# Minibinder mutations against the antitoxin SocA-like Panacea domain-containing protein

The target is an antitoxin SocA-like Panacea domain-containing protein from Bacillota.

Target sequence: MYSAKELSKYIINKCTIDEEYISNLQLQKILFYIQEYYLKKEKRAIFADEIYAWQFGPVVPEVYYEFCGYGAMPIYNEYNVEIDNEDRRIIDNIIEAKRAMKPWQLVEETHKKNGAWDRVYNQGRGNKQLIPIEYIEEY

Starting minibinder: MAERLVSLFLQWRRILSQRTVEAFERRARRQRGTFTENEKKVIKLFSKLLRAPEGDVDAVADEIDGLVTSFSDKEIERILDRIHSLLTQ

Predicted structure:
């Protein structure tokens, strides 16, 4: 199991090396999709950090604040983070698929009606509240 | 793509805070010189939609649909990119 910050650095490093940079908003969605994959397909969390329902989708706040200095600009930096080979194959595929999407498409997908985010956000009444892991696995 | 744009605008109207709406409008005013004429028209109608009373929402959505129905998918994507950027800066 990794921290969300370790995974974020891995994601940023891969996107930097590939010269296909992503923003903080895209990073948050990619983290969400990675966790969703493991919860649904592997029946385990890949990171323990909690995910919260913000206005533009699921967010891991500690990771958001790590990279908020970039604002909306592409993040680029090189990191040396070790990821097990099997996890790396899975995570790389998700990164490649999701970074190719427009940011508004990622937001649209995470906002789907009756999905994990939507159930917590509740038209704003649940802004910045925790998205239970059980919701991410089930919805 | 025109139907997707209108659907997304309606979703944003339902979820965006007043603070985000005000920031969007401020950024749109400041960056207006960088917009194409079609971007200006769509942004104006989107701002109108964001502030519309509930009884006016369908009429404004129809206005947007009428404007963008002739746009190419590429132009609609570019407009969505621009508006999303203004919302999230």
């Amino acid at each position: 199991m990794y921290s969300a910050k370790e995974l974020s650095k891995y994601i940023i490093n891969k996107c930097t090396i590939d010269e296909e940079y992503i923003s903080n908003l895209q990073l948050q969605k990619i983290l969400f999709y990675i966790q969703e994959y493991y919860l649904k397909k592997e029946k385990r969390a890949i990171f323990a950090d909690e995910i919260y329902a913000w206005q533009f989708g699921p967010v891991v706040p500690e990771v958001y604040y790590e990279f908020c200095g970039y604002g909306a600009m592409p993040i680029y930096n090189e990191y040396n983070v070790e990821i097990d080979n099997e996890d790396r194959r899975i995570i790389d595929n998700i990164i490649e698929a999701k970074r190719a999407m427009k940011p508004w498409q990622l937001v649209e997908e995470t906002h789907k009606k009756n999905g994990a985010w939507d159930r917590v956000y509740n038209q704003g009444r649940g802004n910045k509240q925790l998205i239970p892991i059980e919701y991410i696995e089930e919805y | 793509m025109a139907e997707r744009l209108v659907s997304l605008f309606l979703q944003w109207r339902r979820i965006l805070s007043q603070r985000t709406v005000e920031a969007f409008e401020r950024r749109a005013r400041r960056q207006r010189g960088t917009f194409t004429e079609n971007e200006k028209k769509v942004i104006k109608l989107f701002s109108k939609l964001l502030r519309a009373p509930e009884g006016d929402v369908d009429a404004v959505a129809d206005e947007i649909d009428g404007l963008v129905t002739s746009f190419s998918d590429k132009e609609i994507e570019r407009i969505l990119d621009r508006i999303h950027s203004l919302l999230t800066q």

All structures and changes in binding described here are computed predictions, not measurements.

## R4S

R4S is predicted to be very damaging relative to the starting design. In binder helix 1, R4 lies against target W104 and forms a salt bridge with target E108. Serine has neither the reach nor the charge to do this, which probably explains why the variant cannot be placed reliably on the target.

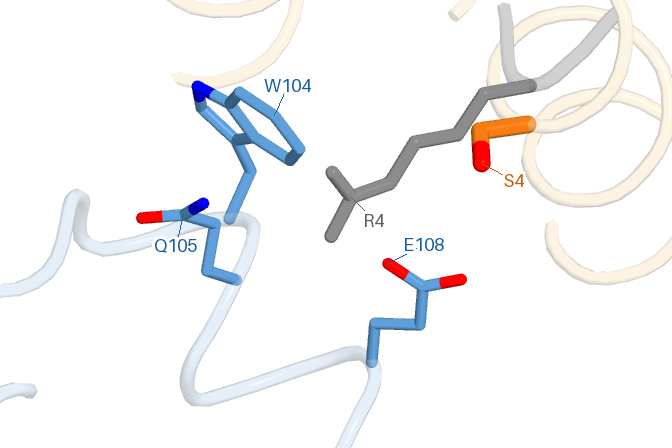
R4S beside target W104, Q105 and E108, with the old side chain gray, the new one orange and target residues blue. In every panel, a dashed line is a polar contact in that particular model; only those that persist from model to model count as bonds in the text.

## L8R/L16M/T20K

With L8R/L16M/T20K, the modelled interaction gets much weaker, and no dependable complex emerges. Originally, L8 in helix 1 rests on target W104 and E108, loop residue L16 meets target Q55 and F56, and T20 in helix 2 hydrogen-bonds to that same Q55. Long, positive side chains may fit these sites poorly, though no single mutation can be blamed.

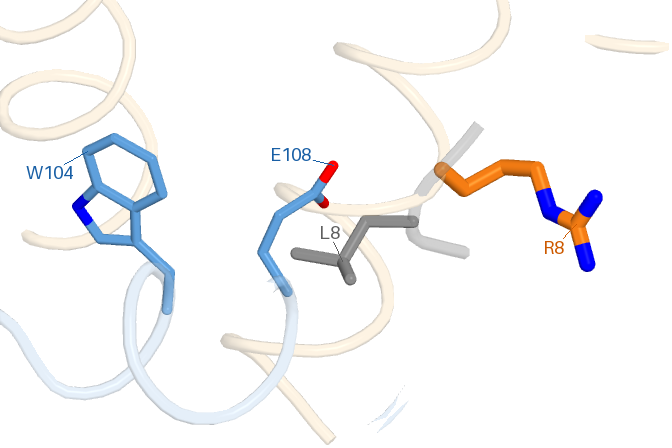
L8R with target W104 and E108.

## L8Y/S17F/L80V

L8Y/S17F/L80V is far inferior by the score, with an uncertain binding position. In the running best, L8 and helix 5 residue L80 both contact target W104, while loop residue S17 makes a backbone hydrogen bond to target Q55. Enlarging one leucine and shortening the other may spoil the fit around the tryptophan.

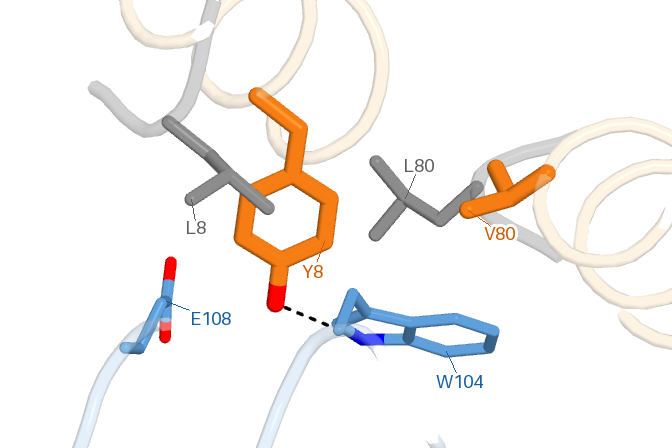
L8Y/L80V near target W104 and E108.

## Q11I/L16V/E77K

Q11I/L16V/E77K greatly weakens the modelled interaction and leaves no convincing placement. Q11 in helix 1 only grazes target H111, as E77 in helix 5 does target W104. L16 has firmer contacts, so a shorter valine failing to reach target Q55 and F56 is one plausible cause.

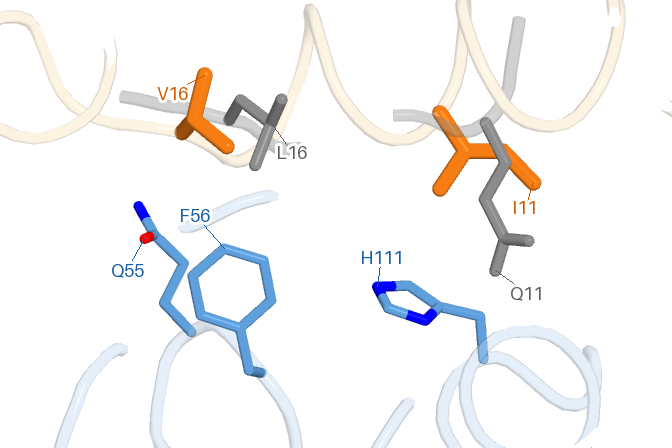
Q11I/L16V with target Q55, F56 and H111.

## T69S

T69S is predicted to be tolerated, with essentially no change. Neither side chain at this helix 4 position keeps contact with the target, so the lost methyl group seems to matter little. The starting design remains the running best.

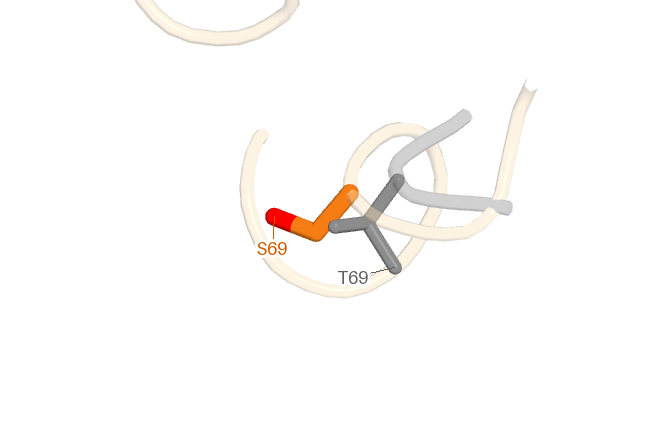
T69S, with no target residue near enough to draw.

## S17D/D65Q/F71Y

S17D/D65Q/F71Y is predicted to be advantageous and becomes the running best. Binder D17 keeps the backbone hydrogen bond to target Q55. Binder positions 65, in helix 4, and 71, in a loop, have no lasting target contact before or after, so the contacts do not explain the gain.

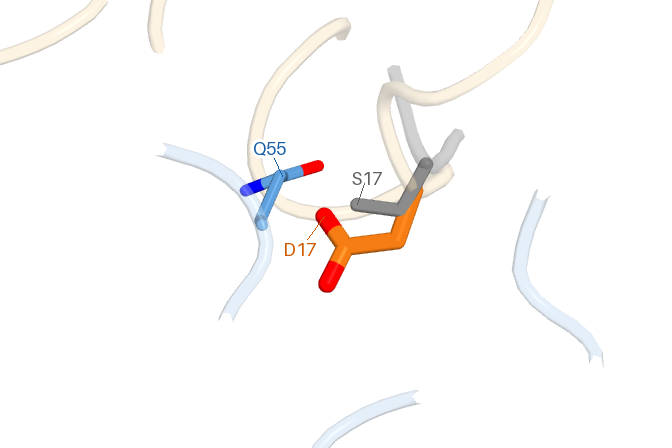
S17D next to target Q55.

## S7R/R19Q

Adding S7R/R19Q makes the modelled interaction stronger, and both mutations are carried forward. At this stage, neither position 7 in helix 1 nor position 19 in helix 2 engages the target consistently, with the old or new residue. Redistributing surface charge might help, but the contacts show no cause.

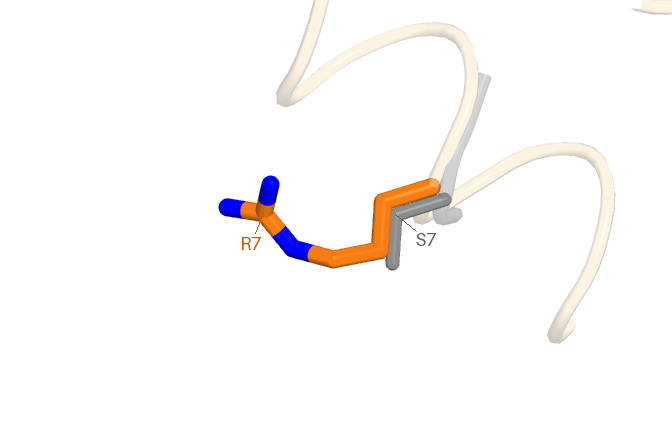
S7R, with no target residue within drawing distance.

## L16Y/T88I

By the score, L16Y/T88I is far inferior to the running best, and its docking is unreliable. Both L16 and T88, in helix 5, normally lean on target F56. A bulky tyrosine and a larger isoleucine could crowd that ring, although their effects cannot be separated.

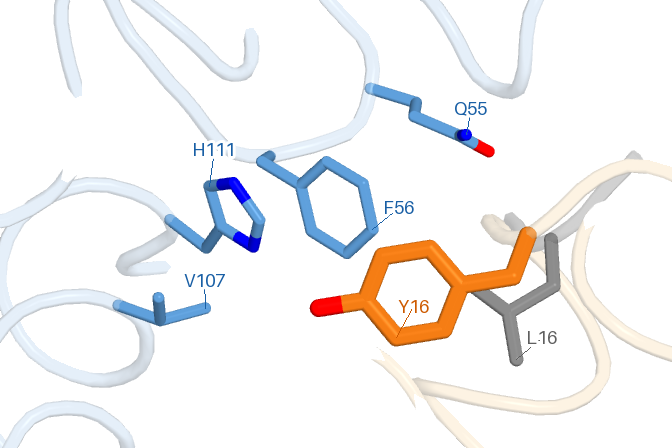
L16Y among target Q55, F56, V107 and H111.

## Q11S/I15Y/T20Q

Q11S/I15Y/T20Q is predicted to be severely damaging, with no well-defined complex. In the running best, I15 in helix 1 sits against target W117 and Y121, with a backbone hydrogen bond to the latter. T20 bonds to target Q55 and touches F56, while Q11 just brushes target H111 and W117. Replacing the compact, branched I15 and T20 with longer residues may disturb both patches.

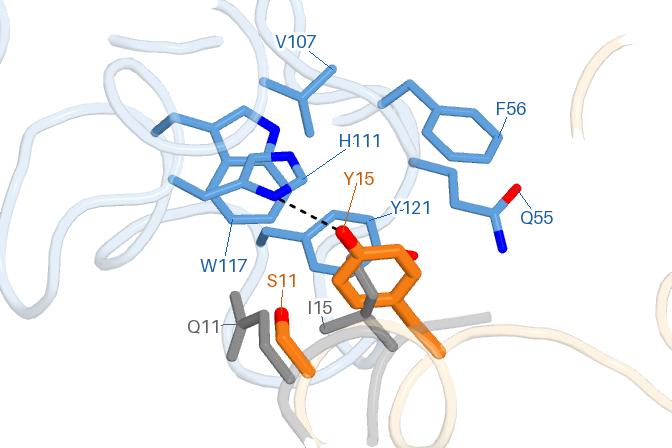
Q11S/I15Y with target residues including F56, H111, W117 and Y121.

## L16H

L16H alone makes the modelled interaction much weaker, and the binder has no settled position. Leucine's nonpolar surface appears to suit target F56 and neighboring Q55 better than a flat, polar imidazole does. This variant shows that binder position 16 is sensitive by itself.

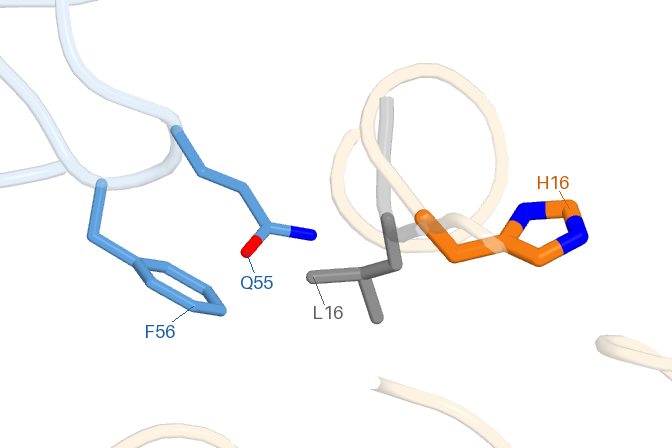
L16H beside target Q55 and F56.

## R14Q/L16N/D17S

R14Q/L16N/D17S is much inferior by the score and yields no trustworthy complex. R14 in helix 1 only skims target Q123, and serine at binder position 17 supports the backbone bond to target Q55 in the starting design. The likeliest cause is therefore polar asparagine replacing L16 against target F56.

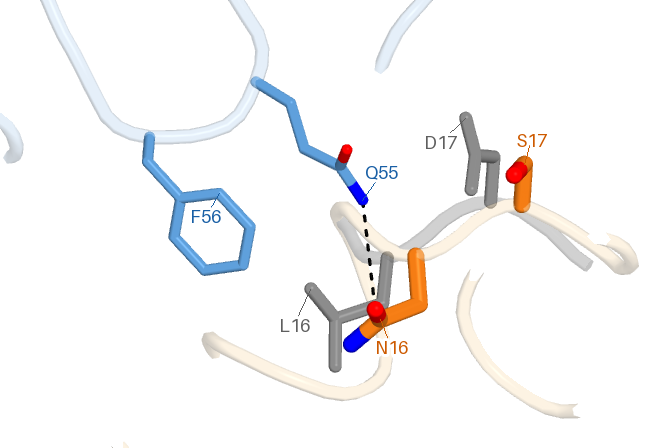
L16N/D17S with target Q55 and F56.

## Q11W/E77F/L80Y

Under Q11W/E77F/L80Y, the modelled interaction weakens sharply and the binding arrangement becomes doubtful. Binder Q11 and E77 make only glancing contacts beforehand, whereas L80 sits directly against target W104. Three large aromatic rings may be more than this interface can accommodate.

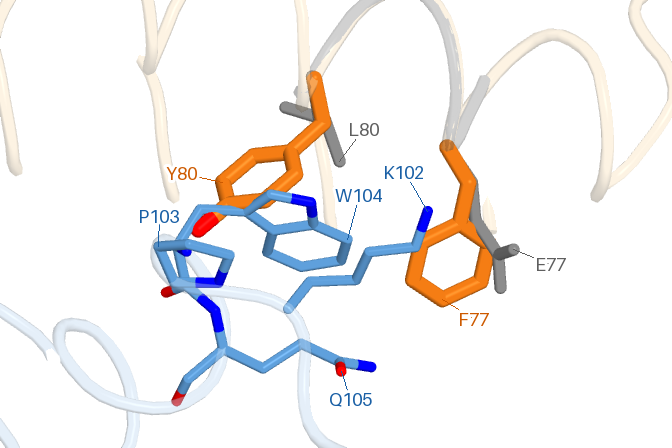
E77F/L80Y, overlaid on the earlier design's pose, with target K102, P103, W104 and Q105.

## L8H

L8H is predicted to be highly damaging. Histidine still contacts target W104 and E108, as leucine does. Elsewhere, binder M1 gains contact with target W104, and binder D81 stops packing against target K102. Burying a polar ring in place of leucine may be costly even when its neighbors stay the same.

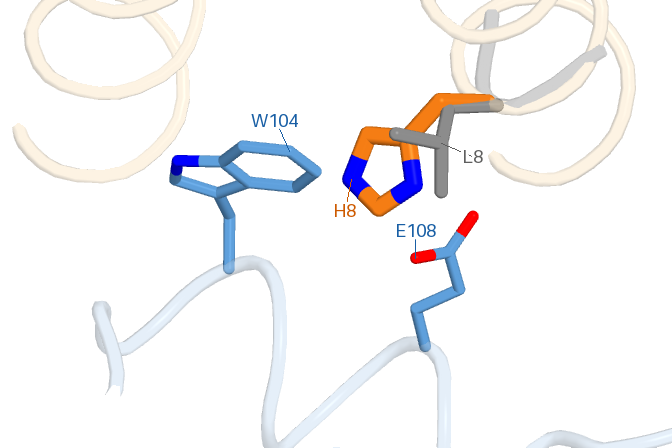
L8H against target W104 and E108.

## L16M/L80S/H84S

L16M/L80S/H84S comes out far inferior by the score, without a reliable placement. In helix 5, L80 contacts target W104, and H84 contacts target P103 and W104. Two small serines would strip away much of that cover, while methionine may also alter the loop's fit against target F56.

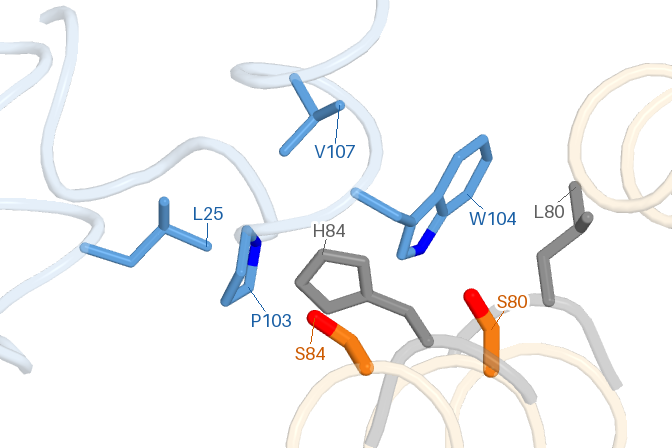
L80S/H84S with target L25, P103, W104 and V107.

## R4K/L87R

R4K/L87R leaves the modelled interaction far weaker and the complex unresolved. Lysine keeps the charge that pairs R4 with target E108, but lacks arginine's flat guanidinium group, which may suit target W104. In helix 5, L87R puts a charge where leucine meets target F56. Either mutation could be responsible.

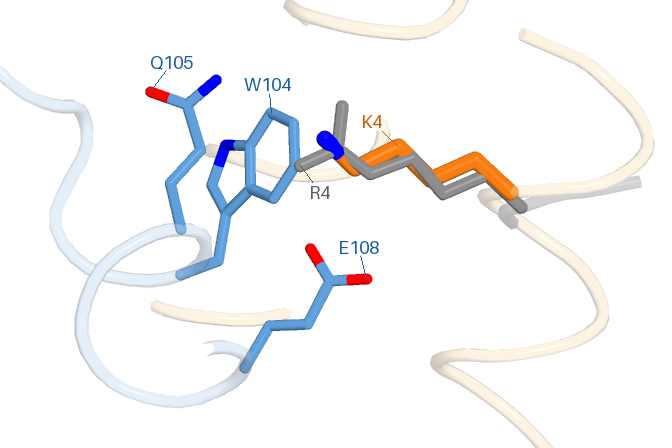
R4K near target W104, Q105 and E108.

## H84F

H84F is predicted to be strongly advantageous and joins the running best. Histidine at this helix 5 position touches target P103 and W104. Phenylalanine keeps both and also reaches target L25, F56 and V107. Its nonpolar ring apparently fills the hydrophobic patch between target F56 and W104 more completely.

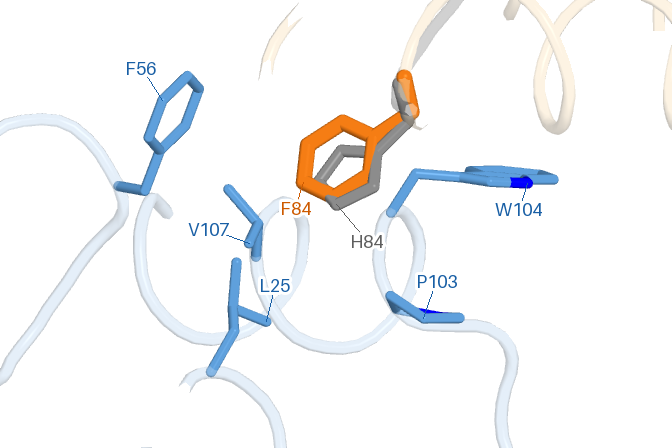
H84F among target L25, F56, P103, W104 and V107.

## S7R/S17D/R19Q/D65Q/F71Y/H84F

The overall best design carries S7R/S17D/R19Q/D65Q/F71Y/H84F. It is far superior to the start by the score, and its interface is predicted with confidence. In this model, binder R7 forms a salt bridge with target E108, a contact not seen when the mutation is introduced, and binder W12 lies against target W104.

Final sequence: MAERLVRLFLQWRRILDQQTVEAFERRARRQRGTFTENEKKVIKLFSKLLRAPEGDVDAVADEIQGLVTSYSDKEIERILDRIFSLLTQ

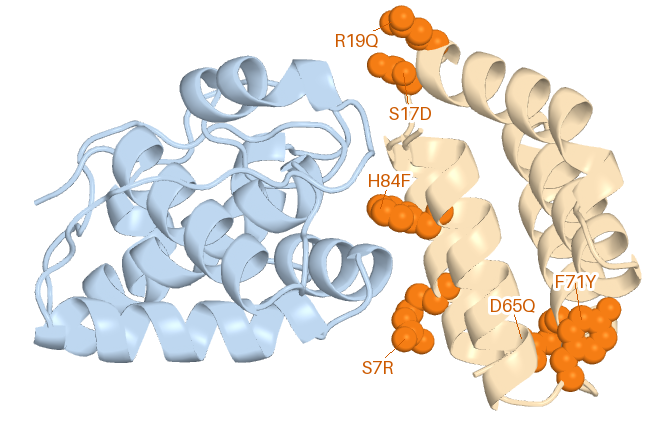
The whole final complex, with the target pale blue, the binder pale orange and side chains that differ from the start as orange spheres.

## What this target wants from a binder

The predictions favor close, nonpolar cover of target W104 and F56. Binder L8, W12 and L80 surround the tryptophan, while L16, T20 and T88 meet the phenylalanine. A phenylalanine at binder position 84 spans both and gives the only gain traceable to one mutation.

Around this core, the favored design keeps arginine at binder position 4, joined by R7, to pair with target E108. Binder D81 forms a salt bridge with target K102 and a hydrogen bond to target W104. Binder T20 and D17 hydrogen-bond to target Q55, the latter through a backbone bond, and binder I15 holds against target Y121.

The predictions argue against shrinking binder R4 to serine or putting histidine in place of L8 or L16. Every variant that replaces L16 or L80 fares far worse, although L80 is only ever changed alongside other residues. Extra bulk appears useful only where it fits, since combinations placing aromatic rings at binder positions 8, 15, 16 or 80 are all predicted to be very damaging.